Substitutions in a minibinder against a Caldivirga iron dependent repressor domain

The starting design is an 87-residue helical minibinder that lays its first helix against helices of the target, a Caldivirga protein containing an iron dependent repressor metal binding and dimerisation domain. All structures and effects on binding here are computed estimates, not measurements.

Target: MVDLEDITVRELEYLRVINEEDSPISITSLSRKLGRSASSVYEEVNHLISKGLVCKGPEGVYLSSDGKMLLELVDNSHRIIETWLVGLGFSVDEACRLASKMETTMPIEVLRKLYEKIGKPRSCPHGKPITFSSTVINKA

Starting design: SRLLRALVAARIILAGGPSSPAANEMLEQFAREAERKIDSASEEELRDMLDYAEGVLEAVERYPEEFDPRLVERVRRLRERIRRRLQ

On binder helix 1, Leu7, Ala10 and Leu14 cover a hydrophobic stretch that includes target Met69, Leu73 and Ile108, while Arg11 pairs with target Glu72. Helices 2 and 3 meet the target's tail around Val136, and binder Arg62 and Glu66 form salt bridges with target Glu109 and Arg112.

Round 1 changes binder Gly16 to Ser, Ala23 to Phe and Tyr52 to Trp, and modeling suggests a large loss of affinity. In the start, the Gly16 backbone hydrogen bonds to target Lys120, Tyr52 rests on target Val136, and Ala23 has no consistent contact. The variant cannot be placed reliably. The loop after helix 1 may need glycine's flexibility, though either larger aromatic could also interfere.

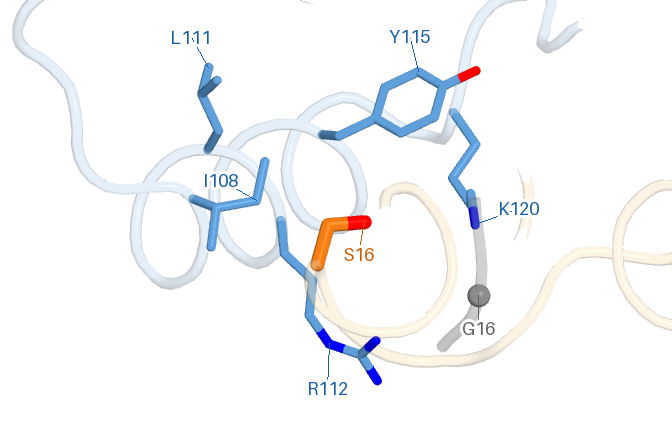
Gly16 to Ser laid onto the starting pose near target Tyr115 and Lys120, with old side chains gray, new ones orange and target residues blue. Only one of the repeated predictions is pictured each time, with dashes for its possible hydrogen bonds; the text follows the consensus of the predictions, so the two can differ.

In round 2, following Leu3 to Phe and Ala6 to Gly, the target is predicted to be bound about as well as by the start, which remains the current lead. On helix 1, Phe3 turns glancing contacts into packing against target Val2 and Leu70, while Gly6 lacks the methyl that rested on Val2. The two effects may cancel, or both may be small.

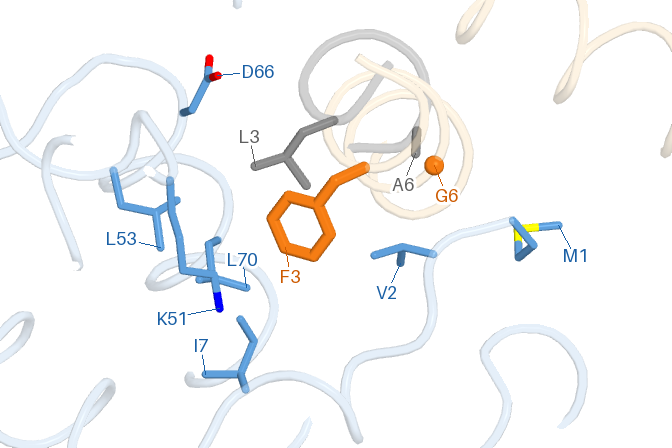
Leu3 to Phe and Ala6 to Gly, with target Met1, Val2 and Leu70.

Round 3, Arg11 to Ala with Asp48 to Glu, is expected to make a much looser binder. Besides its salt bridge, Arg11 lies against target Met69 and Phe132 and hydrogen bonds to the backbone of Ser133 and Thr135, whereas binder Asp48 only grazes the tail. No dependable pose emerges, and the missing arginine is the likelier cause.

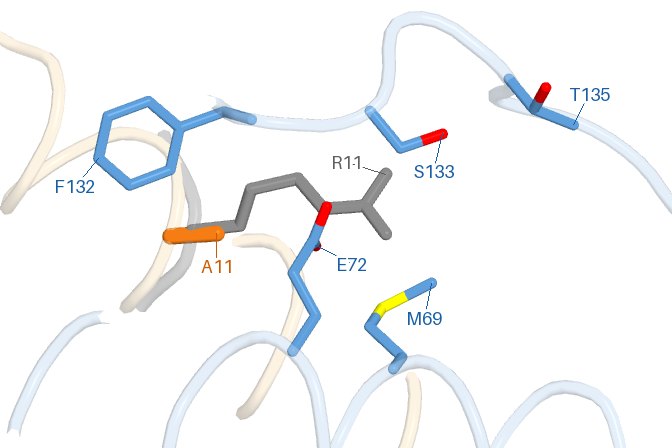
Arg11 to Ala on the starting pose, with target Glu72, Ser133 and Thr135.

Round 4 takes both Arg11 and Ile13 to Val, and modeled affinity falls sharply. In the current lead, Ile13 touches target Met1 and Arg112 and hydrogen bonds to the latter through its backbone. The new contacts are uncertain, but valine lacks arginine's reach and charge, and offers less surface than isoleucine.

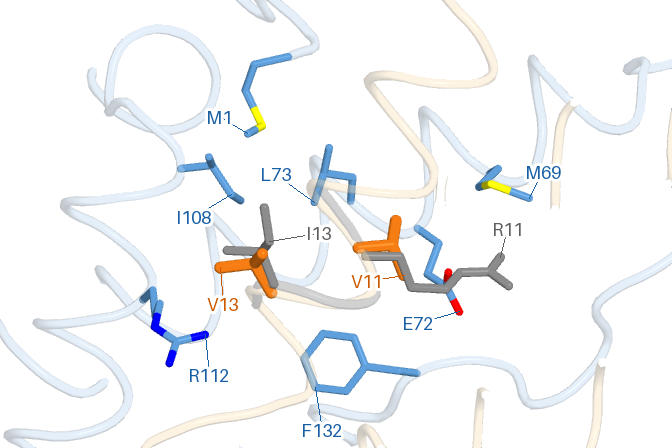
Arg11 to Val and Ile13 to Val on the starting pose, with target Glu72 and Arg112.

After Leu7 to Ile and Glu66 to Asp in round 5, the target is predicted to be bound better. Binder Ile7 keeps target Met69 and Leu70 but releases target Val2 and Asp66, and the binder's shorter Asp66 still pairs with target Arg112. Elsewhere, Arg11 gains target Leu73, Ile13 gains target Ile108 and Lys37 bonds to the backbone of target Ile137, while some other helix 1 contacts lapse. The helix may be seated better, though neither substitution can be credited alone. Both carry forward.

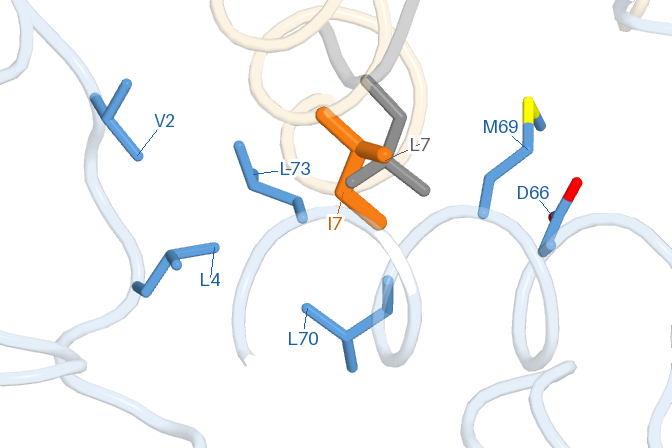
Leu7 to Ile, with target Met69, Leu70 and Leu73.

Round 6, Gly16 to Leu with Tyr52 to Glu, gives a far looser predicted binder than the current lead. Tyr52 by now only brushes target Met69 and Thr135, while Gly16 still bonds to target Lys120. The variant has no trustworthy pose, but a loop intolerant of side chains would fit both this result and the earlier serine.

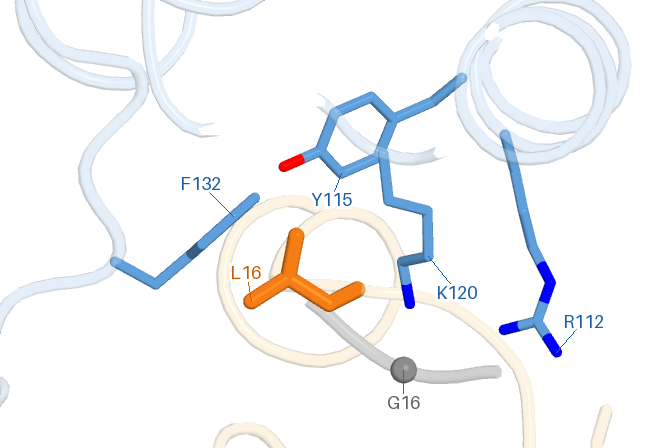
Gly16 to Leu on the current lead's pose, with target Tyr115, Lys120 and Phe132.

Round 7 combines Ile7 to Val, Gly16 to Thr and Gln29 to Met, and modeling suggests much weaker binding. Valine trims the side chain covering target Met69 and Leu70, and methionine replaces a polar neighbor of target Ser134. With no clear placement the effects cannot be separated, although replacing Gly16 is again a suspect.

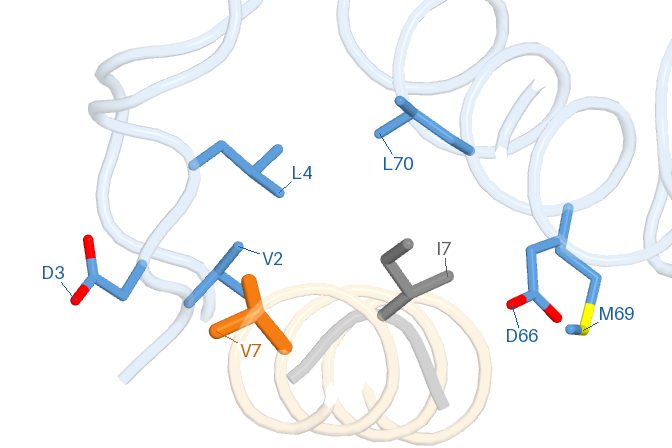
Ile7 to Val on the current lead's pose, with target Met69 and Leu70.

Following Leu3 to Glu, Ala15 to Thr and Arg62 to Val in round 8, the target is expected to be bound far worse. Leu3 normally sits on target Ile7 and Leu53, Ala15 meets target Phe132, and Arg62 pairs with target Glu109. The variant finds no convincing fit. Charge on a hydrophobic patch, crowding at the helix end and a lost salt bridge could each contribute.

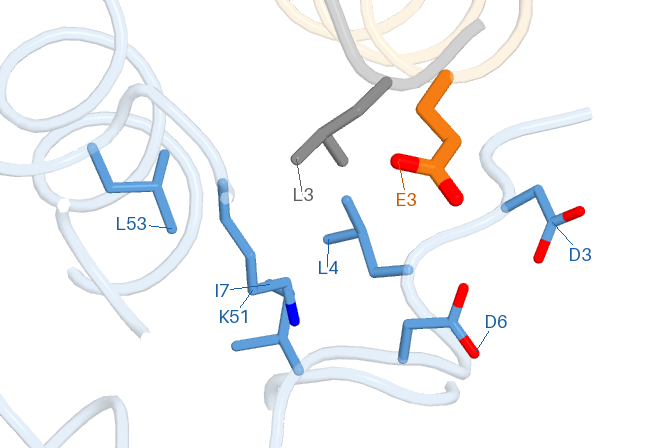
Leu3 to Glu on the current lead's pose, with target Asp6, Ile7 and Leu53.

In round 9, Ile13 to Gln and Glu58 to Phe make the binder much looser in the prediction. Ile13 lies against target Ile108 and Arg112, while Glu58 hardly reaches target Met1. The new arrangement is unresolved, but a polar amide probably suits Ile108 less well than a hydrocarbon does.

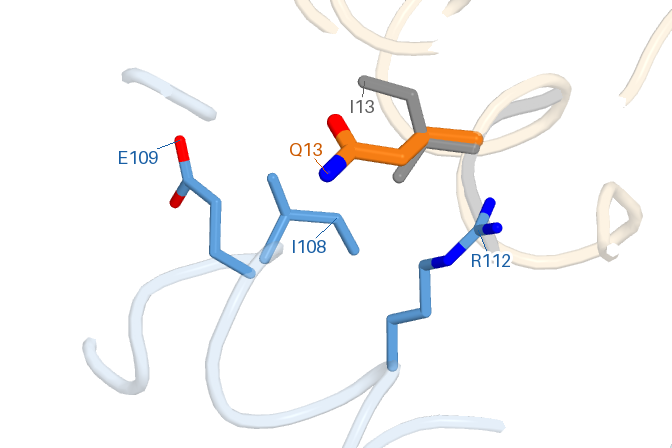
Ile13 to Gln on the current lead's pose, with target Ile108, Glu109 and Arg112.

Round 10 turns Ile13, Leu14 and Glu28 to Ala, and computed affinity drops steeply. Leu14 nestles among target Ile80, Ile108, Leu111, Arg112, Tyr115 and Phe132, with Ile13 alongside, whereas Glu28 has no steady partner. No reliable complex results, plausibly because two methyl groups leave that largely hydrophobic site underfilled.

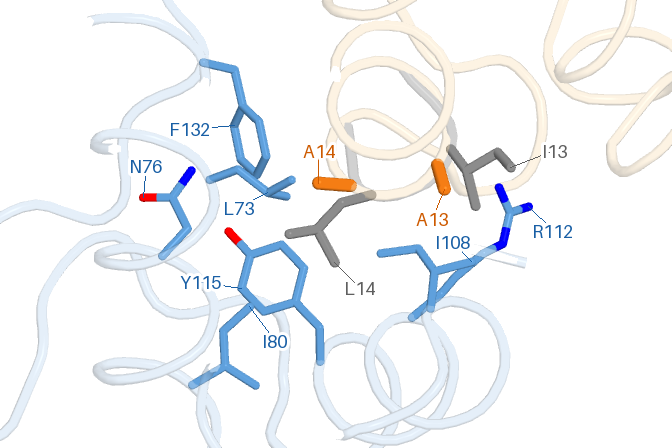
Leu14 to Ala and Ile13 to Ala on the current lead's pose, with target Ile80, Ile108 and Phe132.

With Ala6 to Lys and Gln29 to Ser in round 11, the target is predicted to be bound more tightly. Ala6 only skims target Asp3, but the long lysine forms a salt bridge with target Asp6. On helix 2, Ser29 keeps the contact with target Ser134 and adds a hydrogen bond to its backbone. Either new polar link could explain the gain, and both substitutions join the current lead.

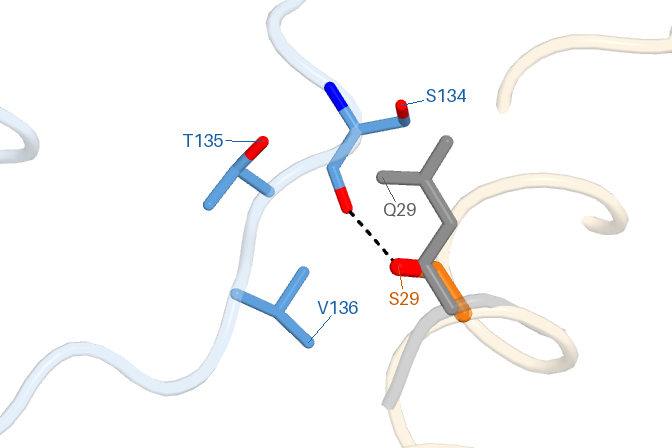
Gln29 to Ser, with target Ser134, Thr135 and Val136.

Round 12, Ala9 to Gln with Arg11 to Ile, is expected to loosen binding greatly. Ala9 scarcely meets target Val2, while Arg11 holds target Glu72 and the Ser133 backbone. The variant's position is uncertain, but isoleucine can make neither link, suggesting that hydrophobic bulk is no replacement for arginine here.

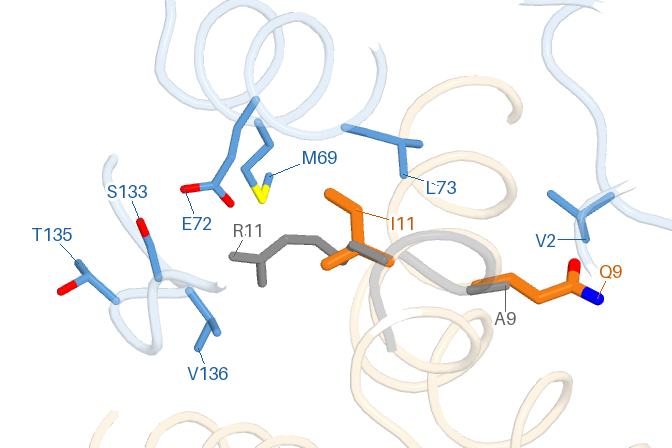
Arg11 to Ile and Ala9 to Gln on the current lead's pose, with target Val2, Glu72 and Ser133.

Round 13 changes Gly17 and Ser20 to Arg, and modeling suggests a loss of affinity. Both loop residues start at the fringe of the interface near target Lys120. Arg17 now leans on target Arg112, Arg20 finds no lasting partner, and binder Glu45 loses target Lys139. Adding positive charge beside two basic target residues may be the problem.

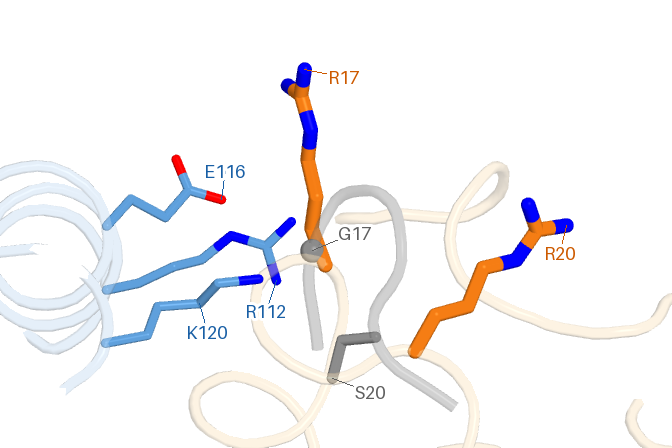
Gly17 to Arg and Ser20 to Arg, with target Arg112, Glu116 and Lys120.

Following Glu33 to Trp, Ala34 to Ile and Asp48 to Trp in round 14, the target is predicted to be bound better. Where Glu33 only grazes target Ile137, Trp33 covers target Val136 and Asn138. Trp48 on helix 3 keeps the contact with target Lys139, adds Val136 and hydrogen bonds to target Asp66. Position 34 has no steady contact either way. The broad rings plausibly give the tail more surface to rest on, though none of the substitutions is tested alone. All three carry forward.

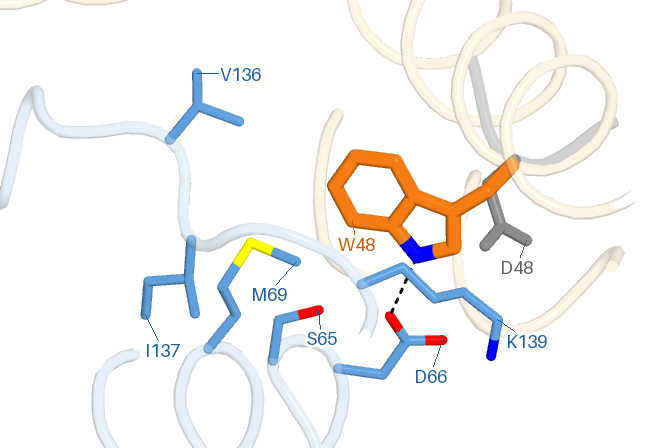
Asp48 to Trp, with target Asp66, Val136 and Lys139.

In round 15, Arg11 to Val, Leu14 to Met and Ile34 to Ala give a much looser predicted binder. Valine cannot keep the salt bridge to target Glu72, and flexible methionine may fit around target Ile80 and Leu111 less well than leucine. No credible pose is available, and since every Arg11 replacement so far fares badly, this says little about the other two substitutions.

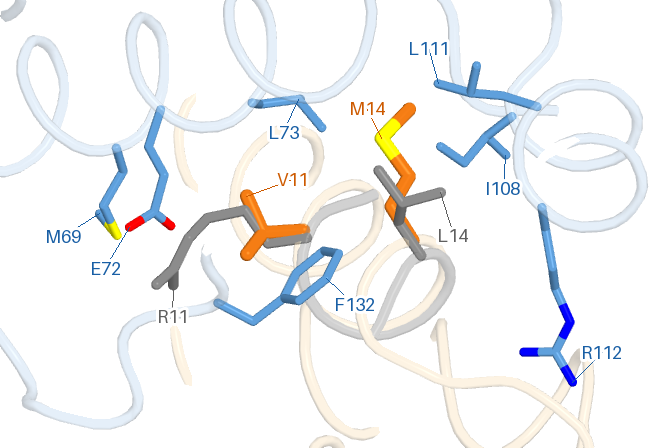
Leu14 to Met and Arg11 to Val on the current lead's pose, with target Glu72, Ile108 and Leu111.

Round 16 changes binder Ile7 to Val and binder Asp66 to Asn, and modeling suggests a large loss of affinity. Val7 still touches target Met69 and Leu70, but neutral Asn66 loses the salt bridge to target Arg112. Ile13 also loses its backbone bond to Arg112, and Leu14 slips off target Ile80. The missing charge looks the likelier cause, though valine also appears in round 7 and cannot be cleared.

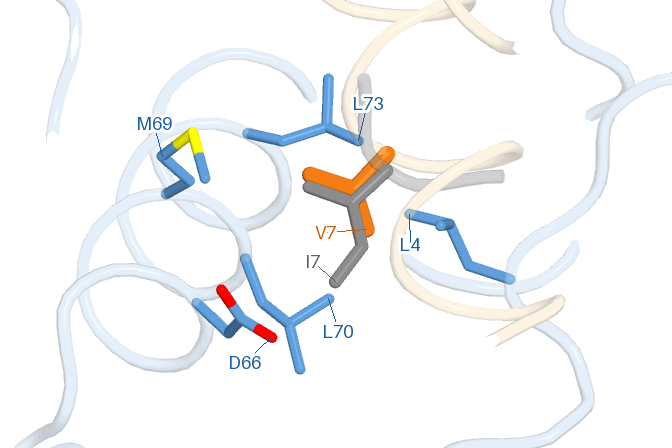
Ile7 to Val, with target Met69, Leu70 and Leu73.

The best design overall comes from round 14 and is predicted to bind far better than the start, with a confidently modeled interface. It carries Ala6 to Lys, Leu7 to Ile, Gln29 to Ser, Glu33 to Trp, Ala34 to Ile, Asp48 to Trp and Glu66 to Asp.

Final design: SRLLRKIVAARIILAGGPSSPAANEMLESFARWIERKIDSASEEELRWMLDYAEGVLEAVERYPEDFDPRLVERVRRLRERIRRRLQ

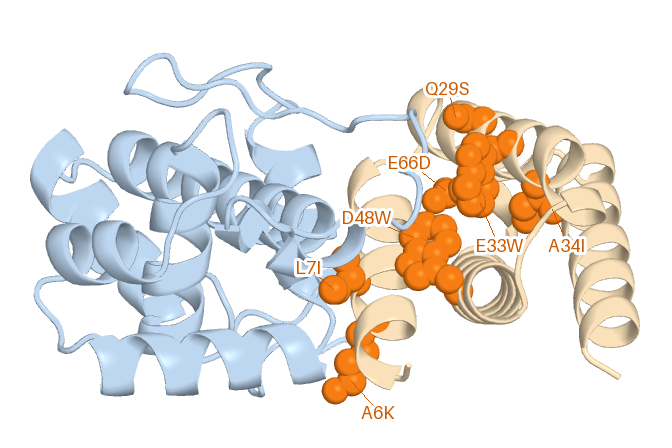
The final complex, with the target pale blue, the binder pale orange and side chains that differ from the start as orange spheres.

Against this target, the predictions favor a first helix with aliphatic side chains at binder positions 7, 13 and 14, covering target Met69, Leu70 and the site around Ile108. They favor arginine at 11 for target Glu72 and the tail backbone, glycine at 16 by target Lys120, and an acid at 66 facing target Arg112. Around that core, they favor Lys6 near target Asp6, Ser29 at target Ser134, and tryptophans at 33 and 48 against target Val136. They disfavor replacing Arg11 or Gly16, shrinking Ile13 and Leu14, making position 13 polar, neutralizing position 66 and adding arginines to the loop after helix 1. Because every round combines substitutions, each single-position preference remains an inference.